Side-chain swaps in a minibinder against the toxin YdcE

The target is the programmed cell death toxin YdcE from Gemmataceae.

Target sequence: MSAPFQQGRIVWVELLDPQGRNPKRRPAVVLTTSAEIRSDGEVVVAALSSQIDQSPPEVSVEVPWHRNGHPRTKLNRRNVVVCTWLVTVTVRSIRPDDLGGVVPLAELVRVLEIVRSLQNGANQPPPETEANS

Starting binder sequence: MKYEILDLYFNQLYFDKKGKLVFEFVVEVRDKDGNEKEKRLIFNEEELKSIPGFKNLSYDDLEEFFASLSDEEIQSLLEAFR

Modelled complex:
């Protein structure tokens, strides 16, 4: 039986905009491997954006959609996964109604390849949390 | 050993220690005693391309490819891979 939280699941989570303001419910794709997901833990997600032109194409992966909701992604409008926009989300904060569709495997592979490339090619800055440690 | 195939689905993918992409699918089966079990199909890109009928398919086709397999074909994969 597949788990409701699996790698590639689209979850609708409240994320601040890039300016750190205006919390908005946004789709994001779970990147954490399914075996590492714990109900009392966190997952890493990559945010989706309907602002297709706002991020460089080399870090954007378009996800399938259909105006009536895509059969796999459930998305009803055009979105890209923004592979530089990684967020750590507490699993307990994600309710059953926040579970969306799944990103198909080809797109998920592309996302994970891009994320790995970004991590290997440069020091990644700290996430949205403070930088002091 | 023959299994009744109940379901097959993508579970996860990850990079192994050599940086190679690994795919994992779960196969839900029922054995001859009626017990339901989960089996794993785990393969890297080279193993994936060695599966009969998949050699030239893209990842877009992967889930549909596995959905099209007969129970006998799935059982053969379980014997050949984990």
């Amino acid at each position: 039986m597949s788990a409701p939280f699996q790698q590639g699941r689209i979850v609708w989570v409240e994320l601040l905009d890039p300016q750190g303001r205006n919390p908005k419910r946004r789709p994001a794709v779970v990147l954490t491997t399914s075996a590492e997901i714990r109900s009392d833990g966190e997952v890493v997600v990559a945010a989706l954006s309907s602002q297709i032109d706002q991020s460089p194409p080399e870090v954007s992966v378009e996800v399938p959609w259909h105006r009536n909701g895509h059969p796999r992604t459930k998305l009803n409008r055009r979105n890209v996964v923004v592979c530089t926009w990684l967020v750590t989300v507490t699993v307990r904060s994600i309710r059953p109604d926040d579970l969306g569709g799944v990103v198909p495997l080809a797109e998920l592979v592309r996302v994970l390849e891009i994320v790995r490339s970004l991590q290997n090619g440069a020091n990644q800055p700290p996430p949205e949390t403070e930088a002091n440690s | 050993m023959k299994y009744e195939i109940l379901d097959l689905y993508f579970n996860q993918l990850y990079f192994d220690k050599k940086g190679k992409l690994v795919f994992e699918f779960v196969v839900e089966v029922r054995d001859k005693d009626g017990n339901e079990k989960e089996k794993r199909l785990i393969f890297n890109e080279e193993e994936l391309k060695s599966i009969p009928g998949f050699k030239n398919l893209s990842y877009d086709d992967l889930e549909e490819f596995f959905a099209s397999l007969s129970d006998e074909e799935i059982q053969s994969l379980l014997e050949a891979f984990r």

All structures and binding effects described here were predicted by computation, and none was measured.

1. The first variant made two swaps in the binder, L13V and D60E. L13, in the first strand, formed a backbone hydrogen bond to target Q7 and lay against target L108, V109 and L112. D60, in a loop, touched target A106 and sat near the like charge of E107. Predicted affinity increased, and this became the parent sequence. V13 kept the hydrogen bond and settled against L105 and L108, while E60 only grazed A106. Valine suits a strand, and the longer acid may have eased repulsion from E107, but neither swap was tested alone.

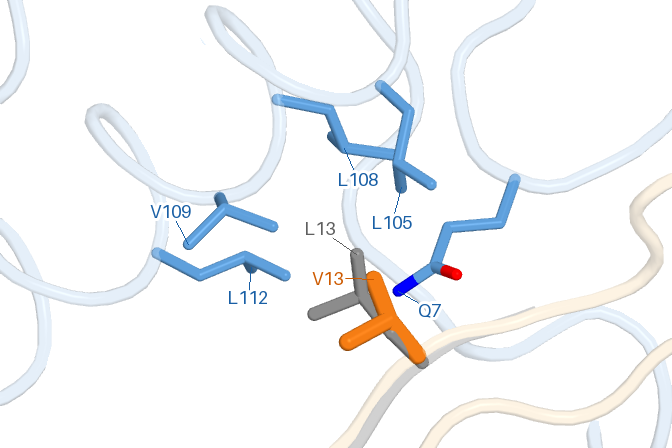
L13V near target Q7, L105, L108, V109 and L112, with the old side chain in gray, the new one in orange and target residues in blue. Throughout, dashed lines are the polar contacts of just the one model drawn; the text goes by what most predictions agree on, which may be fewer bonds.

2. Next came L21V and F23Y in the second strand, where L21 rested on target V109 and F23 on the same hydrophobic patch. This variant came out behind in the prediction. V21 left V109 and barely reached target E113, and Y23 touched only L105. Binder V13 picked up V109, but binder Y59 lost both A106 and V109. A shorter side chain and an added hydroxyl probably covered the patch less well.

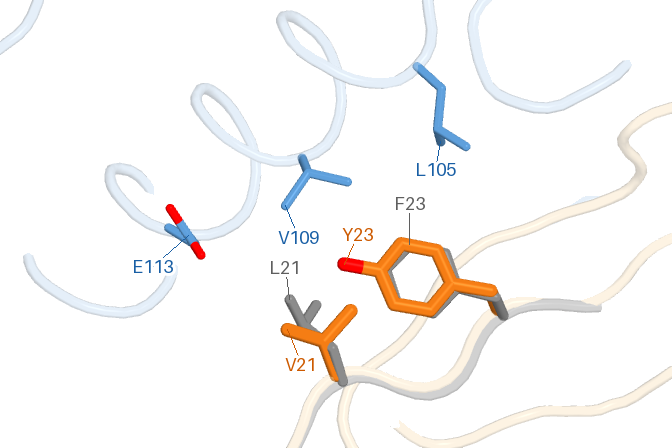
F23Y and L21V, with target L105, V109 and E113.

3. F10V and V13Y changed two first-strand residues that both leaned on target L105 and L108, with V13 also bonded to Q7 through its backbone. Predicted affinity decreased sharply. The binder could no longer be placed reliably, so there were no new contacts to read. Removing the ring at 10 may have left a gap, and adding one at 13 may have crowded the target's helix.

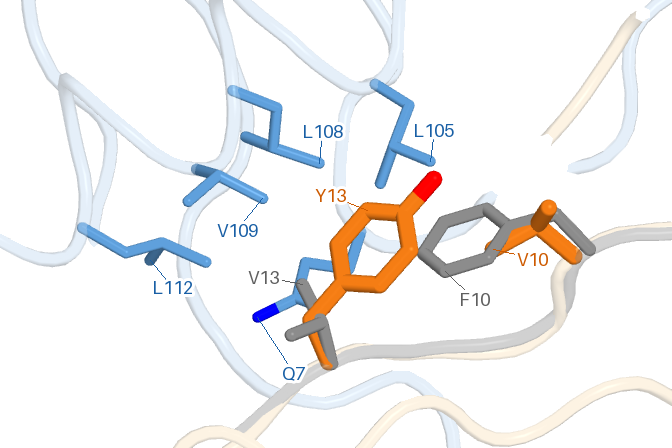
V13Y and F10V, with target Q7, L105, L108, V109 and L112.

4. V13A was paired with I42V. V13 contacted target Q7, L105 and L108, whereas I42, in the third strand, had no lasting contact with the target. The pair was expected to reduce affinity. A13 retained the backbone bond to Q7 but reached neither leucine, and binder Y59 slipped off A106. A methyl group was probably too small here, although I42V could also have affected the binder's fold.

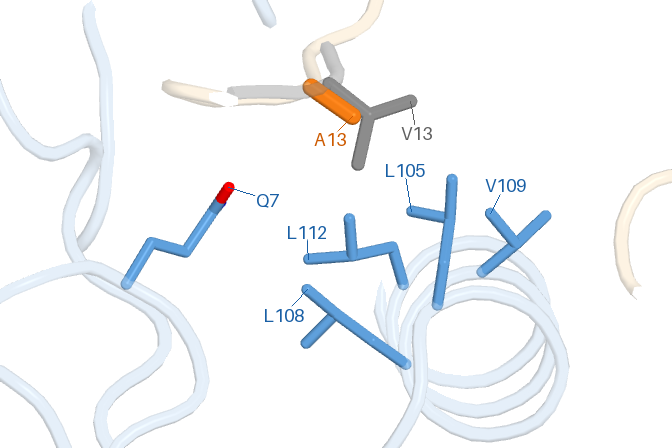
V13A, with target Q7, L105, L108, V109 and L112.

5. The single swap L62I altered a residue in the binder's second helix that lay against target L105. Predicted affinity was essentially unchanged, and the parent sequence stayed. I62 made the same contact, suggesting that either branching pattern could serve at this spot.

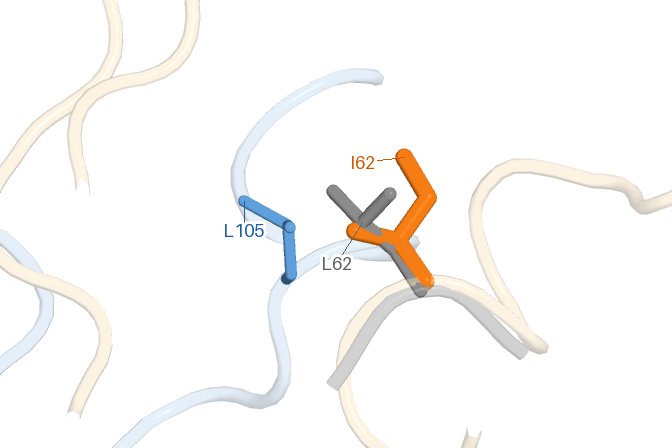
L62I beside target L105.

6. This variant combined F15L with Y59H. The ring of F15 lay across target L112, E113 and R116, and the loop residue Y59 covered A106 and V109. It came out far behind in the prediction, with no dependable binding arrangement. Both swaps shrank a large aromatic side chain, and histidine also added polarity. Lost coverage of the target's helix was a plausible cause, though the two effects could not be separated.

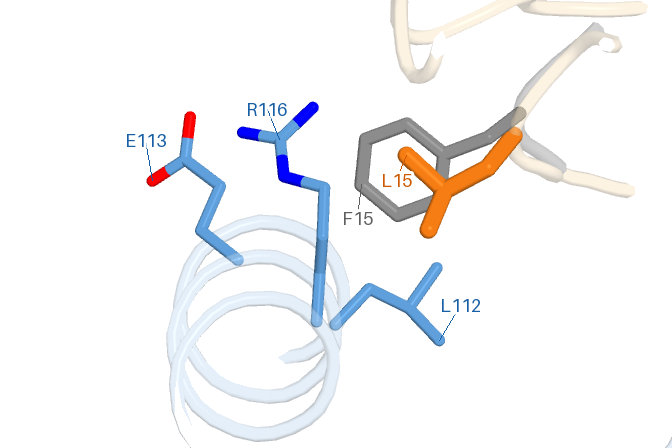
F15L, with target L112, E113 and R116.

7. V13Q and F15K came next, at the residues resting on target L105 and L108 and on L112, E113 and R116, respectively. They were expected to reduce affinity greatly, and the model found no convincing way to dock the binder. Lysine might in principle pair with E113, but it would also approach the positive R116. More generally, polar groups pay to shed their water, and leucines offer them no hydrogen bonds in return.

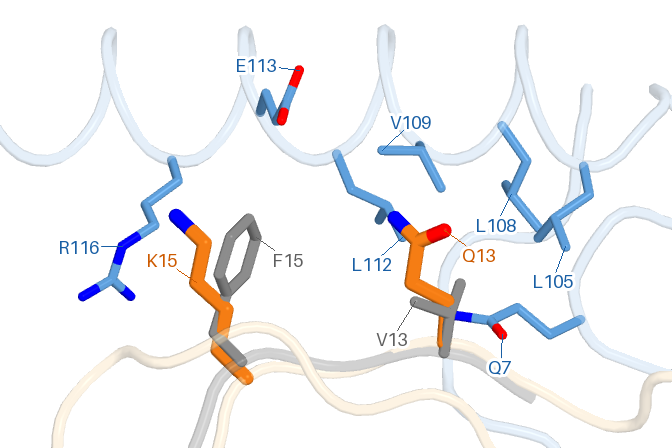
V13Q and F15K laid onto the earlier design's pose, with target Q7, L105, L108, V109, L112, E113 and R116.

8. L48V and E63D fell in the binder's first and second helices. L48 had no steady contact with the target. E63 formed a salt bridge with target R72, hydrogen-bonded to the backbone of L105 and packed against that residue. The variant came out ahead in the prediction and became the parent sequence. D63 preserved all these interactions, and V48 stayed off the interface. Binder F23 lost V109, Y59 lost A106 and L62 lost L105, so the contacts did not explain the gain. The shorter aspartate may have held the same partners with less flexibility to give up, but L48V could have contributed.

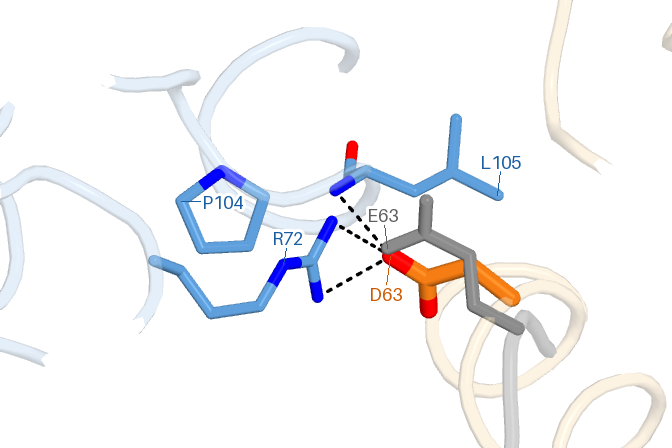
E63D, with target R72, P104 and L105.

9. N11E was combined with D63E, a return to glutamate. N11 made a backbone hydrogen bond to target S34, and D63 engaged R72 and L105. Predicted affinity decreased. E11 kept its bond and added packing on S34, and binder Y14 reached T33. E63 kept the salt bridge but lost the hydrogen bond to L105, and binder F10 lost a backbone bond to target Q6. Those losses may have outweighed the added packing.

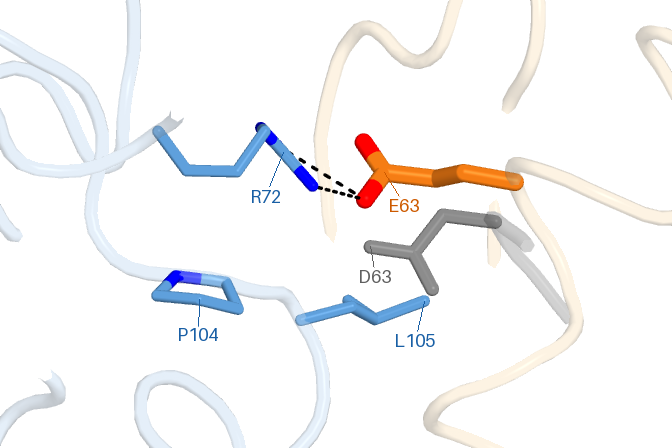
D63E, with target R72, P104 and L105.

10. D63E appeared again, now with F23N. In the parent sequence both residues touched target L105, and D63 also paired with R72. The combination was expected to reduce affinity. This time E63 retained all of the aspartate's interactions, and binder L62 regained L105, but N23 scarcely brushed that leucine. Replacing a hydrophobic ring with a small amide was a likely cost, though the longer acid may have shared the blame.

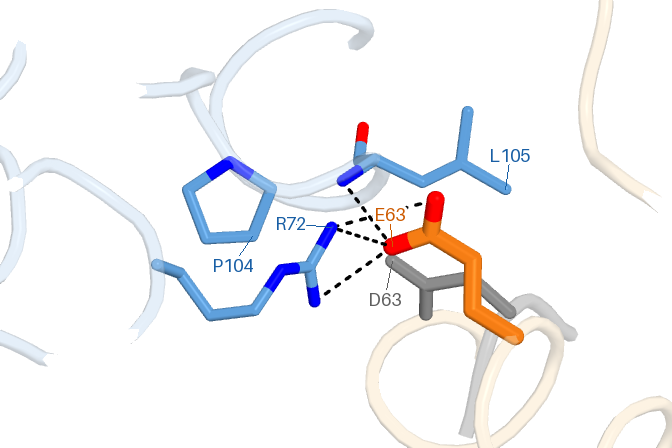
D63E, with target R72, P104 and L105.

11. E60Y and D63I replaced two acids, E60 lying against target A106 and D63 bonded to R72 and the L105 backbone. Predicted affinity decreased steeply. Y60 spread over R72, P104 and A106, while I63 kept only the packing on L105. Binder L62 also touched L105, and binder E64 took up a salt bridge with R72. The new contacts apparently did not compensate, perhaps because isoleucine covered a backbone group it could not bond to, or because the tyrosine fitted poorly.

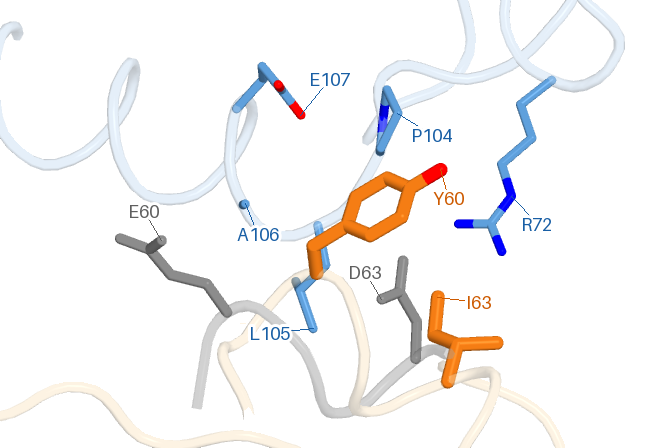
E60Y and D63I, with target R72, P104, L105, A106 and E107.

12. N11F and D63P changed the backbone partner of target S34 and the acid that held R72 and L105. The prediction put this variant about level with the parent sequence, which was retained. F11 kept the backbone bond and packed on S34 and A35, and binder Y14 reached T33. P63 made no stable contact, and binder F10 lost its bond to Q6. Gains on the strand may have offset losses elsewhere. In any case, an acid at 63 was not indispensable.

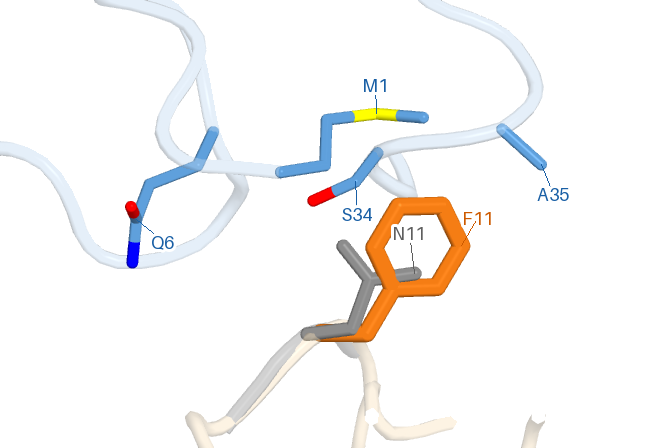
N11F, with target M1, Q6, S34 and A35.

13. F15Y added a hydroxyl to the ring lying on target L112, E113 and R116, and D63S replaced the acid at R72 and L105. Together they came out behind in the prediction. Y15 held L112 and R116 but lost E113, while S63 gave up the salt bridge and hydrogen bond and only skimmed L105. Binder Y14 gained T33. Since both swaps shed interactions, either could have been responsible.

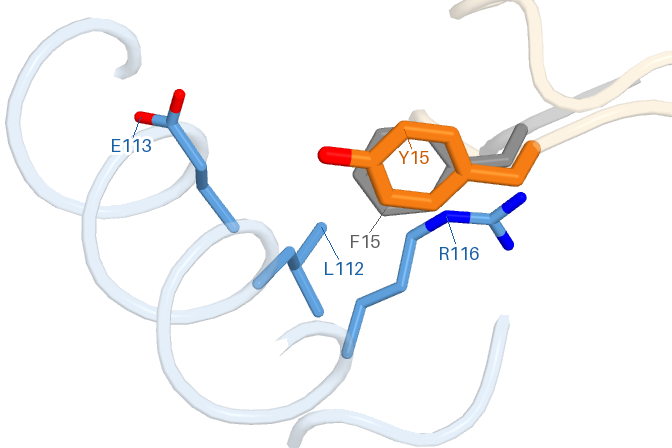
F15Y, with target L112, E113 and R116.

14. L57E, made alone, put a charge on a binder loop residue that had no persistent contact with the target. It was expected to enhance affinity and was carried into the parent sequence. E57 did not engage the target either, but binder V13 gained V109 and binder E64 formed a salt bridge with R72. The benefit was presumably indirect, perhaps through a shift in the loop leading into the second helix.

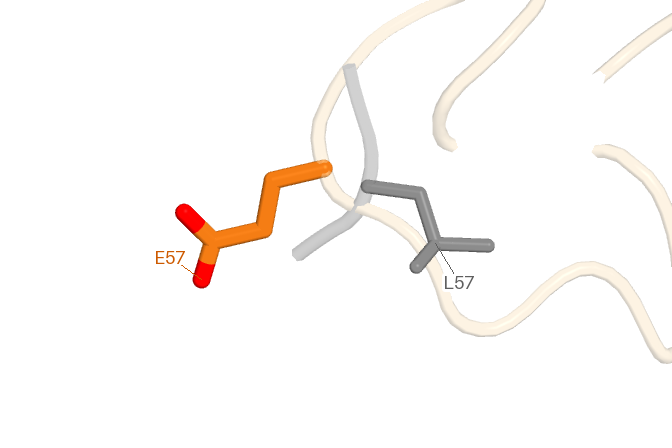
L57E, with no target residue close enough to be drawn.

15. E64D shortened that new partner of target R72, and R82A trimmed the binder's terminal residue, which had no regular target contact. Predicted affinity hardly moved, so neither was kept. D64 still paired with R72 and A82 stayed clear of the target, consistent with charge mattering more than length at 64.

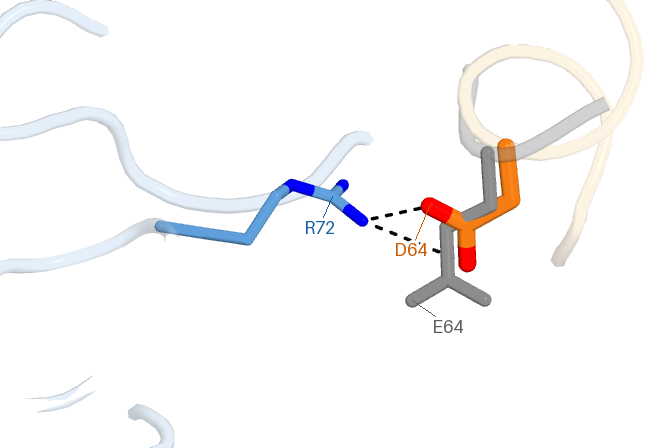
E64D beside target R72.

16. L8I, in the first strand, was tried with Q75N, in the third helix. Neither original residue was in steady contact with the target. The variant came out behind in the prediction. The new residues also stayed off the interface, and binder L62 gained L105, so the contacts offered no explanation. An effect on the fold was possible, since asparagine favors helices less than glutamine does.

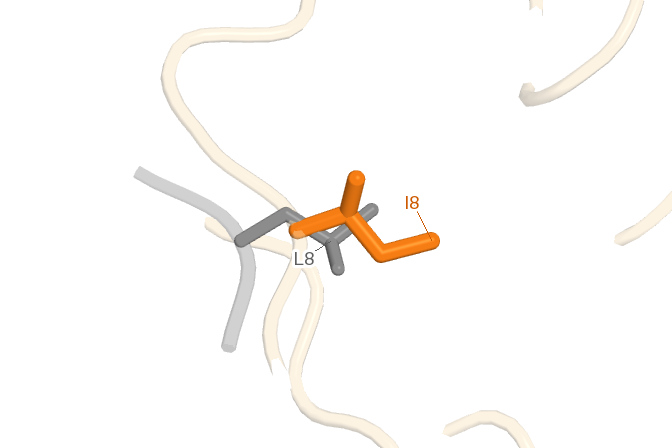
L8I, with no target residue near enough to be shown.

17. Y9H and N11S altered the first strand, where Y9 lightly touched target Q6 and N11 bonded to S34 through its backbone. Predicted affinity stayed about the same, and the parent sequence stood. H9 lost the marginal contact and S11 kept the hydrogen bond, as expected for an interaction that needs no particular side chain.

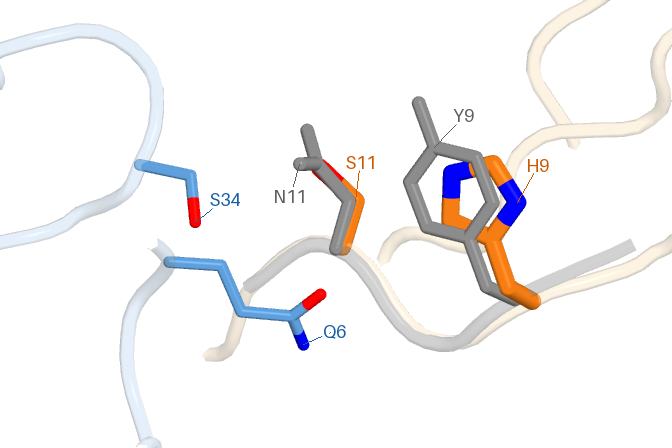
N11S and Y9H, with target Q6 and S34.

18. E64D was then tested alone, at the glutamate paired with target R72. It came out roughly even with the parent sequence in the prediction and was not adopted. D64 maintained the salt bridge, supporting the view that either acid could reach the flexible arginine.

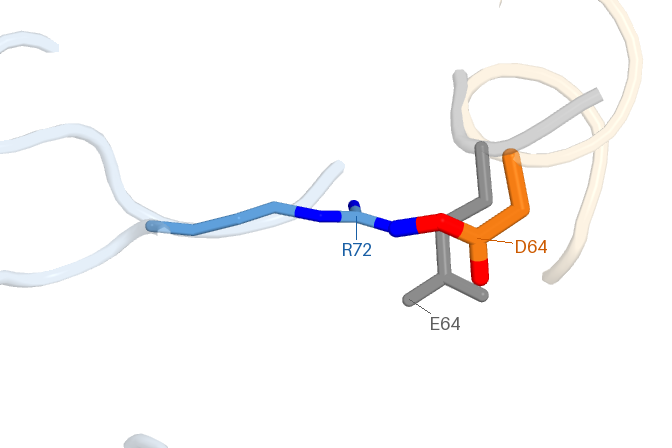
E64D, with target R72.

The best design overall was variant 14, which carried L13V, L48V, L57E, D60E and E63D. It came out far ahead of the starting binder in the prediction, with a confidently modelled interface.

Final binder sequence: MKYEILDLYFNQVYFDKKGKLVFEFVVEVRDKDGNEKEKRLIFNEEEVKSIPGFKNESYEDLDEFFASLSDEEIQSLLEAFR

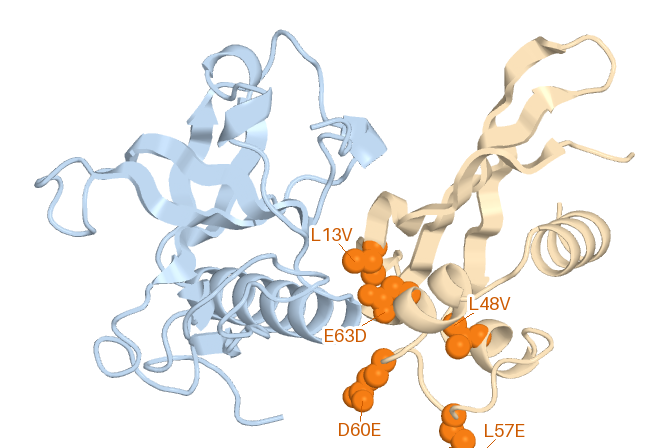
The whole final complex, with the target in pale blue, the binder in pale orange and side chains that differ from the start as orange spheres.

For this target, the predictions favored hydrophobic cover along the helix running from L105 to R116. Binder F10 and V13 covered L105 and L108, F23 added to L105, and V13, L21 and Y59 met V109. F15 lay across L112, E113 and R116, and E60 touched A106. The preferred pattern was aromatic rings at 10, 15, 23 and 59 and medium aliphatic side chains at 13 and 21. Variants that made these residues more polar, trimmed them below the final design's size or put a ring at 13 fell behind, although all involved paired swaps.

The binder's first strand also supplied hydrogen bonds, from the backbones of F10, N11 and V13 to target Q6, S34 and Q7, and from Q12 to the backbone of S34 and A35. Position 11 appeared fairly tolerant, keeping its bond with every side chain tried.

Near target R72, the predictions favored acids. Aspartate at 63 also bonded to the L105 backbone, and either acid served at 64. Replacing D63 never gave a better variant, and drew level only when proline came with N11F. Finally, positions away from the interface should not be assumed neutral, since glutamate at 57 increased predicted affinity without a steady contact of its own, while the conservative pair L8I and Q75N decreased it.